Scientist: This site mixes charged side chains with greasy ones, so a binder must cover hydrophobic surface without stranding a charge. It belongs to the Phage-Barnase-EndoU-ColicinE5/D-RelE like nuclease 2 domain-containing protein from Bacteroidota.

Target: MNTTKSITGKTIRLTDERWLLMVEGHPEMAGHLHDVLLTVAAPDIVLQGSADELLAATYNRADKLLVVVYKETECDGFILTAYFTKRIDKILKRKIVWQK

Starting nanobody, numbered sequentially: QVQLVESGGGPVEAGGSLRLSCAASGRTSRIVDMAWFRQAPGKEREFLSVLYLDENSTSIADSVKGRFTMSRDPAKITVYLQMNGLKPEDTAVYYCAAATKPPGSFGDNDDEFDDWGQGTQVTVSS

Backbone model:
Amino acid sequence: MNTTKSITGKTIRLTDERWLLMVEGHPEMAGHLHDVLLTVAAPDIVLQGSADELLAATYNRADKLLVVVYKETECDGFILTAYFTKRIDKILKRKIVWQK
Amino acid sequence: QVQLVESGGGPVEAGGSLRLSCAASGRTSRIVDMAWFRQAPGKEREFLSVLYLDENSTSIADSVKGRFTMSRDPAKITVYLQMNGLKPEDTAVYYCAAATKPPGSFGDNDDEFDDWGQGTQVTVSS
């Protein structure tokens, strides 16, 4: 079990099982667990997902975003998935919830 | 592989209710997320709801929030979509989907759900 804190101060968990499945789906994520947790805690921008989930993003490398999808509940939350993308314009079309 | 079978669709009058079911069989132990989508004629597939199995938590699309509720049978991998206050614009084929890897985002072209049912028709008359 891994935890971090979101920009609203809520504890956000990432189960070991979900982390393993994230890496299976996005092999480029292997070795980036700390980057994922840090992106939720200190994002460059947070965007609205298609439902109630949020997308925390940071510029990890030139011309790429690290995107971490998470959901908050009343008191806590959890990370759903994460990936690197070059399609920055697609991500930034979403509604901005918070920006550094 | 996972097989998904939807049931419970059919005709219903406006304002009425339906409960859709999706039974999963096969290699169900690897399922991480299950979801409901719908597709009306001539429209793109629309995300409705997802259940995160490891967190036992659901998310509902804003377009149906307050009317649709997703739930599961704890004894088996069966999920339900309770649809209340149905409107003619809810007429569509409703699909159940399962993912063995966490999907990137819902409702975008980057759909990562691995397995889909054949769909069940819901027709809402005015």

Colleague: All the structures and binding effects here are computed, not measured. Each mutant is compared with the parent sequence, the best design so far.

Scientist: Could Y52L, in CDR2, cost the binder some of its grip?

Colleague: No, the predicted grip stays about the same. Like tyrosine, leucine lies against the target's Phe78 and Leu80, and it also reaches Arg18. We keep Tyr52.

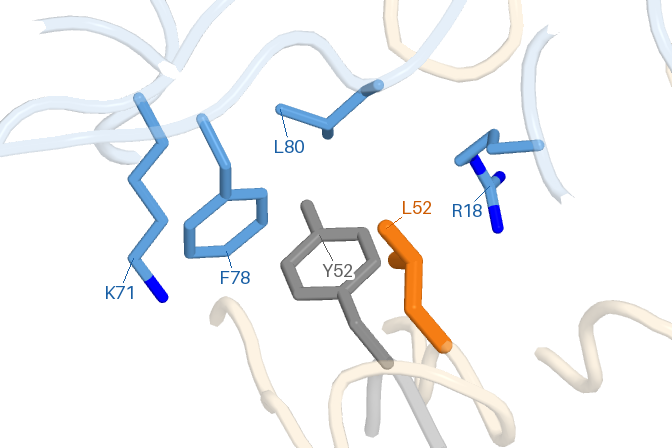
Y52L near target Arg18, Phe78 and Leu80, with the old side chain gray, the new orange and the target blue. In every panel, a dashed line is a polar contact in that particular model; the text counts only contacts that most of the models share.

Scientist: Is T100Q with F106D, both in CDR3, an upgrade or a downgrade?

Colleague: Neither; a predicted sideways move, so we keep neither. Position 100 only grazes target Leu21 either way. Asp106 trades a backbone hydrogen bond to target Ser50 for a salt bridge with Arg94, but sits near negative Glu53, so the effects may cancel.

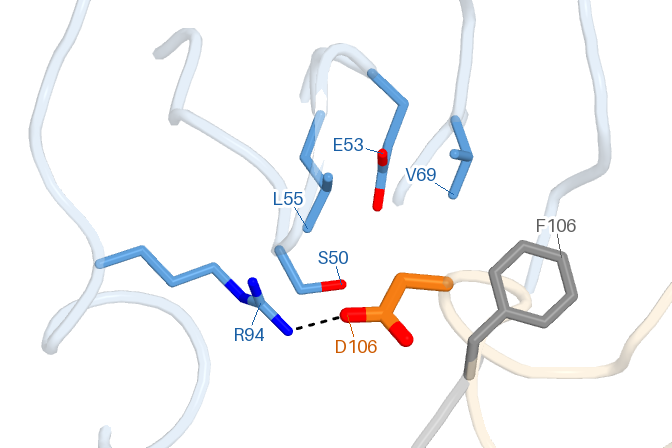
F106D near target Glu53 and Arg94, with the old binder overlaid on the new pose.

Scientist: Say we engineer D108Q into CDR3. Gain, loss or no real change?

Colleague: No real change is predicted. Glutamine gives up aspartate's salt bridge with target Arg94 and its contact with Lys90, which suggests that these are dispensable here. The parent sequence stands.

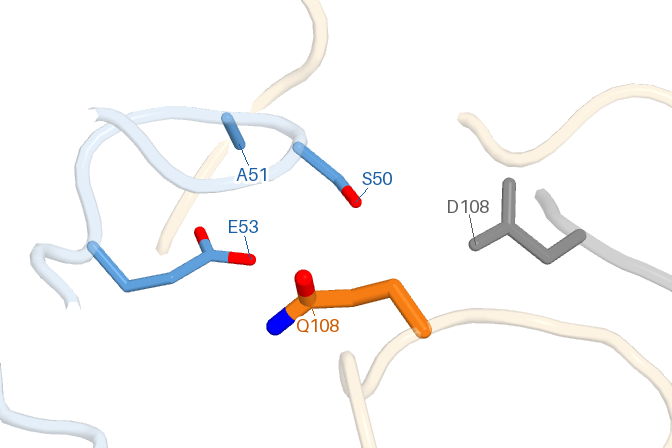
D108Q near target Ser50 and Glu53, with the old binder overlaid on the new pose.

Scientist: Does V32H in CDR1, together with Y52K, hurt binding?

Colleague: Yes, badly, in the prediction, so both are dropped. Val32 touched target Leu21, and Tyr52 covered Phe78 and Leu80. Polar replacements may suit those greasy partners poorly, but the mutant cannot be placed reliably, and neither mutation can be singled out.

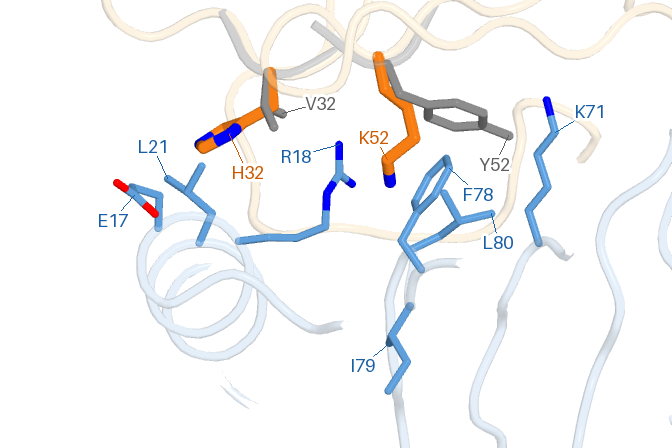
V32H and Y52K overlaid on the earlier pose, near target Leu21, Phe78 and Leu80.

Scientist: Would you expect E55F, in CDR2, to destabilise the complex?

Colleague: No, it is predicted to be far more stable. Glutamate paired with target Arg13 and touched Phe78. Phenylalanine rests against both, plus Thr15, Arg18 and Leu80. Covering hydrophobic residues and the arginines' aliphatic stems probably outweighs the salt bridge. This becomes the parent sequence.

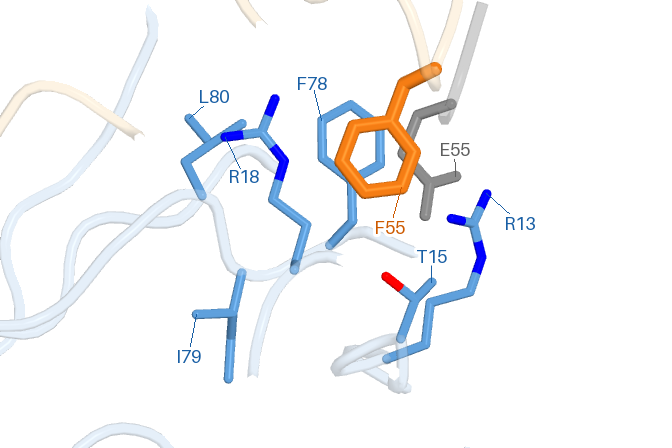
E55F among target Arg13, Thr15, Arg18, Phe78 and Leu80.

Scientist: Does the CDR1 mutant R30H bind more tightly than the parent sequence?

Colleague: No, about as tightly, by prediction. Arginine's salt bridge with target Glu24 disappears and histidine finds no lasting partner, so that pairing seems to add little. Arg30 stays.

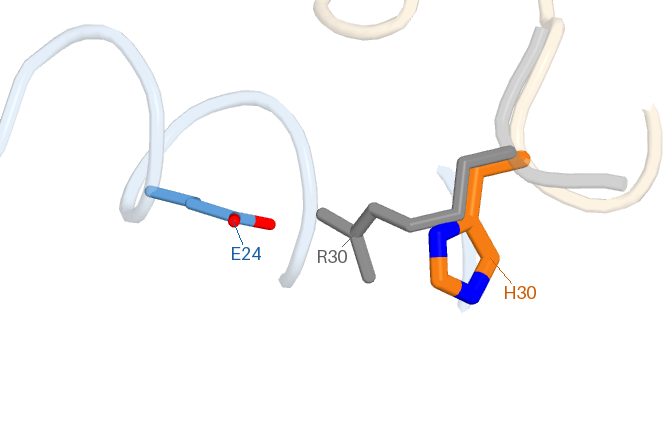
R30H near target Glu24.

Scientist: Could F106P loosen the grip?

Colleague: No, the modelled grip tightens, and we keep it. Proline retains the contact with target Glu53 and the backbone hydrogen bond to Ser50, and adds one to Arg94. The binder's Pro103 also gains a backbone bond to target Thr81. Proline may stiffen CDR3 in a useful shape.

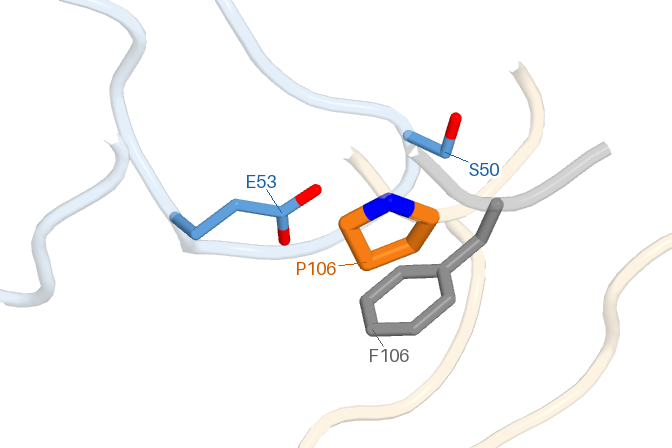
F106P beside target Ser50 and Glu53.

Scientist: Is G104S, in the same loop, an upgrade or a downgrade?

Colleague: A predicted downgrade, so Gly104 stays. Glycine only brushed target His26, Thr81 and Tyr83. Serine settles against Tyr83, but the binder's Pro106 loses its bond to Arg94. Perhaps the loop needs glycine's backbone freedom.

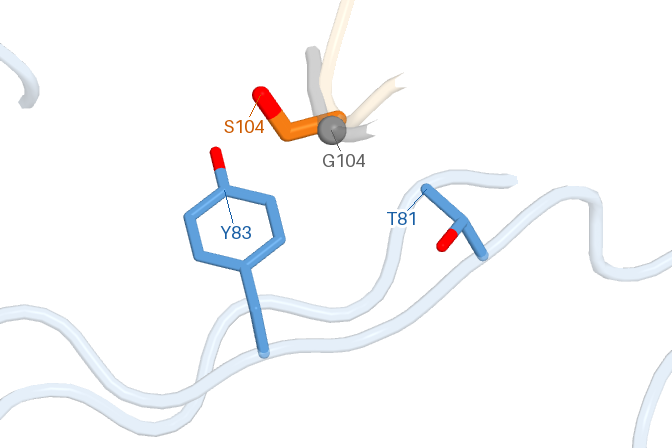
G104S beside target Thr81 and Tyr83.

Scientist: Say we introduce V32I and G107Y together. Gain, loss or no real change?

Colleague: A predicted gain, and both join the parent sequence. Isoleucine keeps valine's contact with target Leu21 and adds Arg18. Where glycine hardly met the target, Tyr107 hydrogen-bonds to Arg18 and covers Val69 and Leu80. The CDR3 backbone also gains bonds to target His26. Better filling probably helps, though this mutant cannot divide the credit.

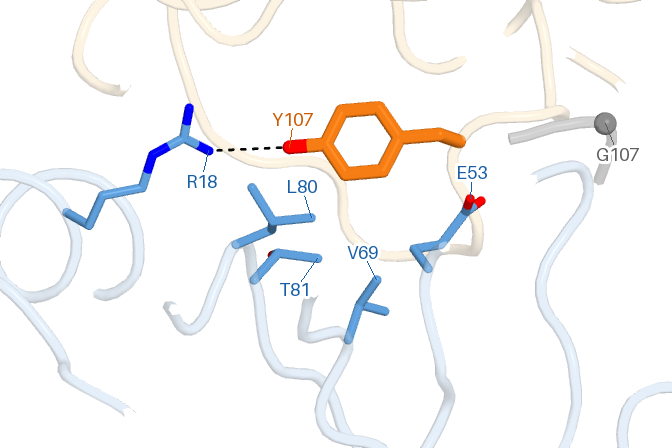
G107Y near target Arg18, Val69 and Leu80, with the old binder overlaid on the new pose.

Scientist: Does S105D, in CDR3, hurt binding?

Colleague: Yes, predicted binding falls sharply, so Ser105 stays. Serine skimmed target Thr81 and Tyr83, whereas aspartate bonds to Ser50 and pairs with Arg94. Meanwhile the binder's Pro102 and Gly104 lose their backbone bonds to target His26. The new partners may pull the loop out of place.

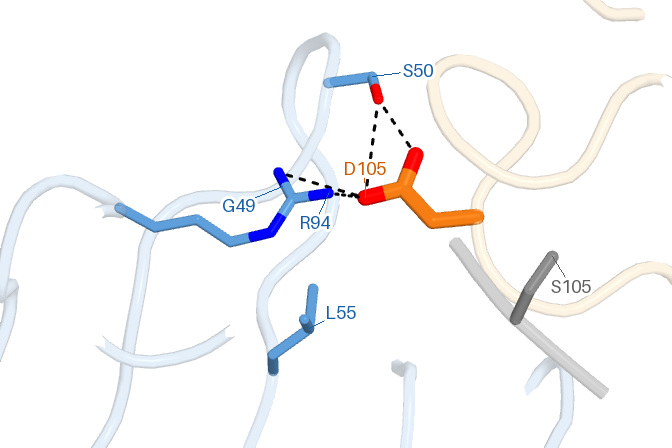
S105D near target Ser50 and Arg94, with the old binder overlaid on the new pose.

Scientist: Would you expect D33R, in CDR1, to destabilise the complex?

Colleague: Yes, the predicted destabilisation is large. Aspartate formed a salt bridge with target Arg18; arginine holds nothing steadily and probably repels it. The binder's Phe55 also slips off target Arg13 and Thr15. We keep Asp33.

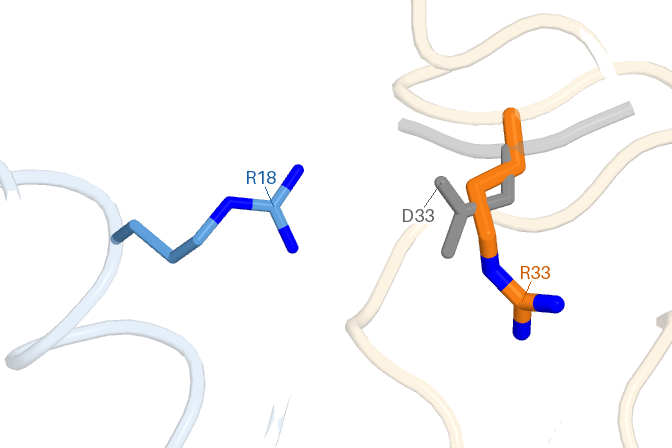
D33R near target Arg18.

Scientist: Does the CDR3 mutant P102K bind more tightly than the parent sequence?

Colleague: No, it is expected to bind less tightly. Proline nestled against target Leu21, Met22 and Thr81, with a backbone bond to His26. Lysine touches only Gly25 and His26, and neighbouring backbone bonds go too. A compact nonpolar ring seems the better fit, and Pro102 remains.

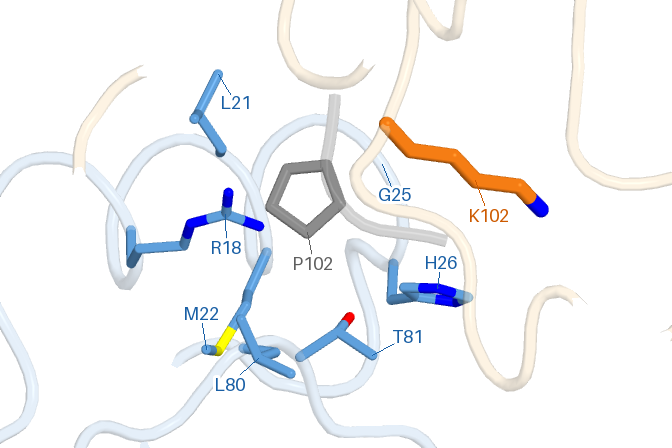
P102K near target Leu21, Met22, Gly25, His26 and Thr81.

Scientist: Could Y107Q cost the binder some grip?

Colleague: Yes, the modelled grip loosens greatly. Glutamine touches target Ser50, abandoning Arg18, Val69 and Leu80, and the CDR3 backbone loses bonds to His26 and Thr81. This isolates Tyr107's importance, presumably as a broad ring with a hydrogen-bonding tip. It stays.

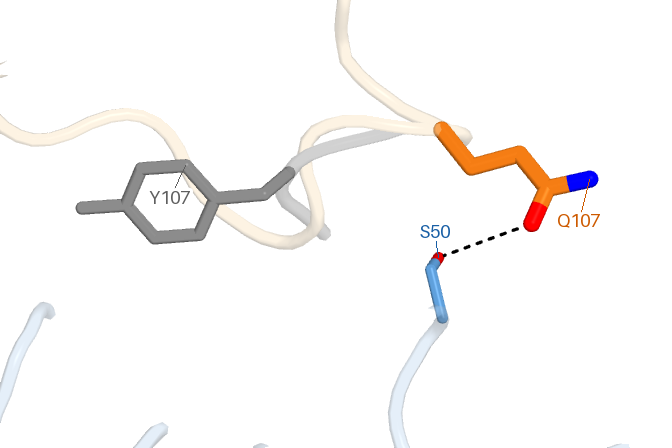
Y107Q near target Ser50, with the old binder overlaid on the new pose.

Scientist: On the present parent sequence, is Y52L an upgrade or a downgrade?

Colleague: A large predicted downgrade, though it was neutral earlier. Either residue touches target Leu80, but with leucine, the binder's Phe55 loses Leu80 and its Tyr107 loses Val69. Tyr52 may now brace rings that were absent before, so we keep it.

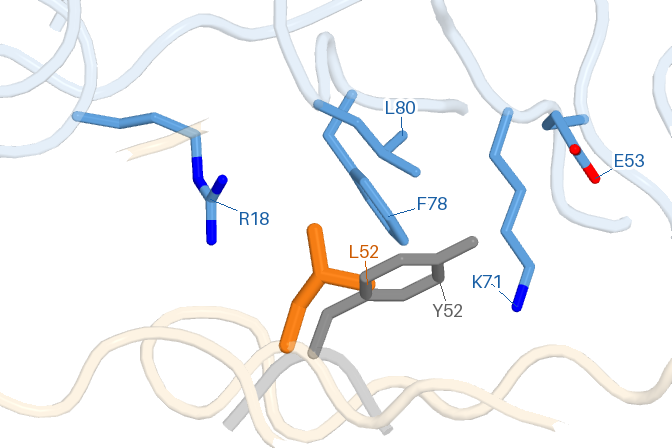
Y52L near target Arg18, Phe78 and Leu80.

Scientist: Say we combine S105G and P106R. Gain, loss or no real change?

Colleague: A predicted loss, and both are dropped. Position 105 still only skims target Thr81 and Tyr83. Proline leaned on target Arg94, whereas arginine brings a like charge near it. Repulsion or a floppier loop could be responsible; the mutations aren't separated.

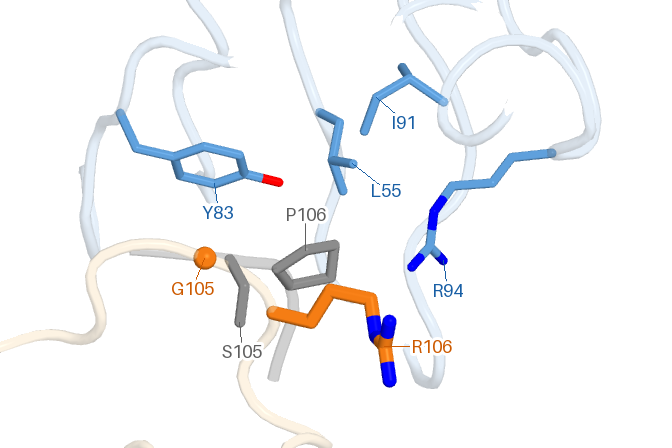
S105G and P106R near target Tyr83 and Arg94.

Scientist: Does D54N, in CDR2, hurt binding?

Colleague: Yes, the prediction is weaker binding. Asparagine removes a negative charge near target Glu17, but also the salt bridge with Arg18, which apparently matters more. Asp54 stays.

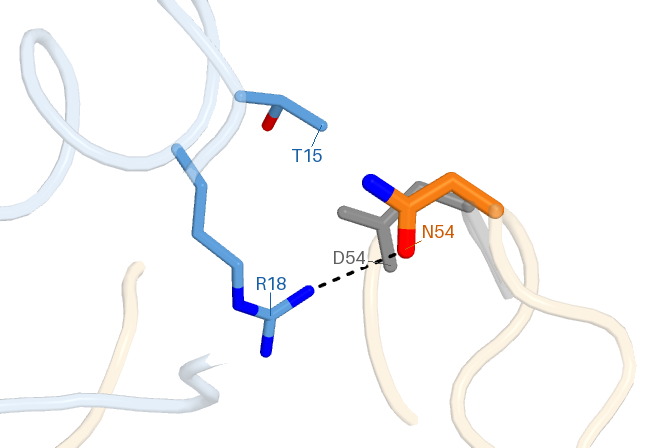
D54N near target Thr15 and Arg18.

Scientist: Which design comes out best overall?

Colleague: The one carrying V32I, E55F, F106P and G107Y, predicted to bind far better than the start, with a confidently modelled interface.

Final sequence: QVQLVESGGGPVEAGGSLRLSCAASGRTSRIIDMAWFRQAPGKEREFLSVLYLDFNSTSIADSVKGRFTMSRDPAKITVYLQMNGLKPEDTAVYYCAAATKPPGSPYDNDDEFDDWGQGTQVTVSS

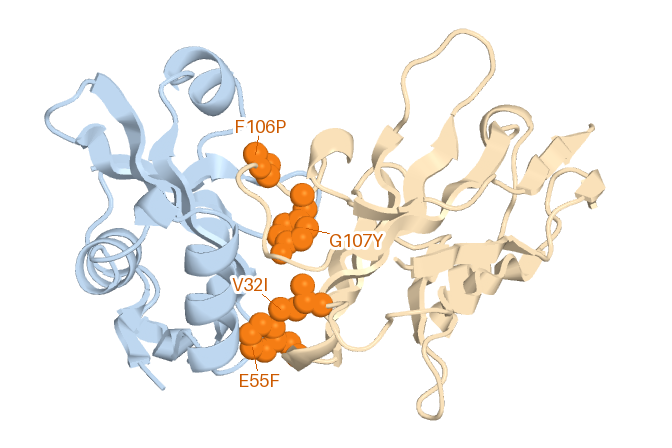
The final complex, with the target pale blue, the binder pale orange and the changed side chains as orange spheres.

Scientist: So what does this target want from a binder?

Colleague: The predictions favor aromatic cover around the target's Leu80, supplied by the binder's Tyr52, Phe55 and Tyr107. They favor negative charges at binder positions 33 and 54, facing target Arg18, and probably an aliphatic residue at 32, against Leu21. In CDR3 they favor proline at 102 and 106 and glycine at 104, apparently to position the backbone against target His26 and Thr81.

They argue against shrinking Tyr52 once the other rings are present, putting positive charge at 33 or 102, or replacing Tyr107 with a flexible polar side chain. Avoid chasing salt bridges for their own sake, too: those from binder positions 30 and 108 appear dispensable, and the one from Asp105 comes with much weaker predicted binding.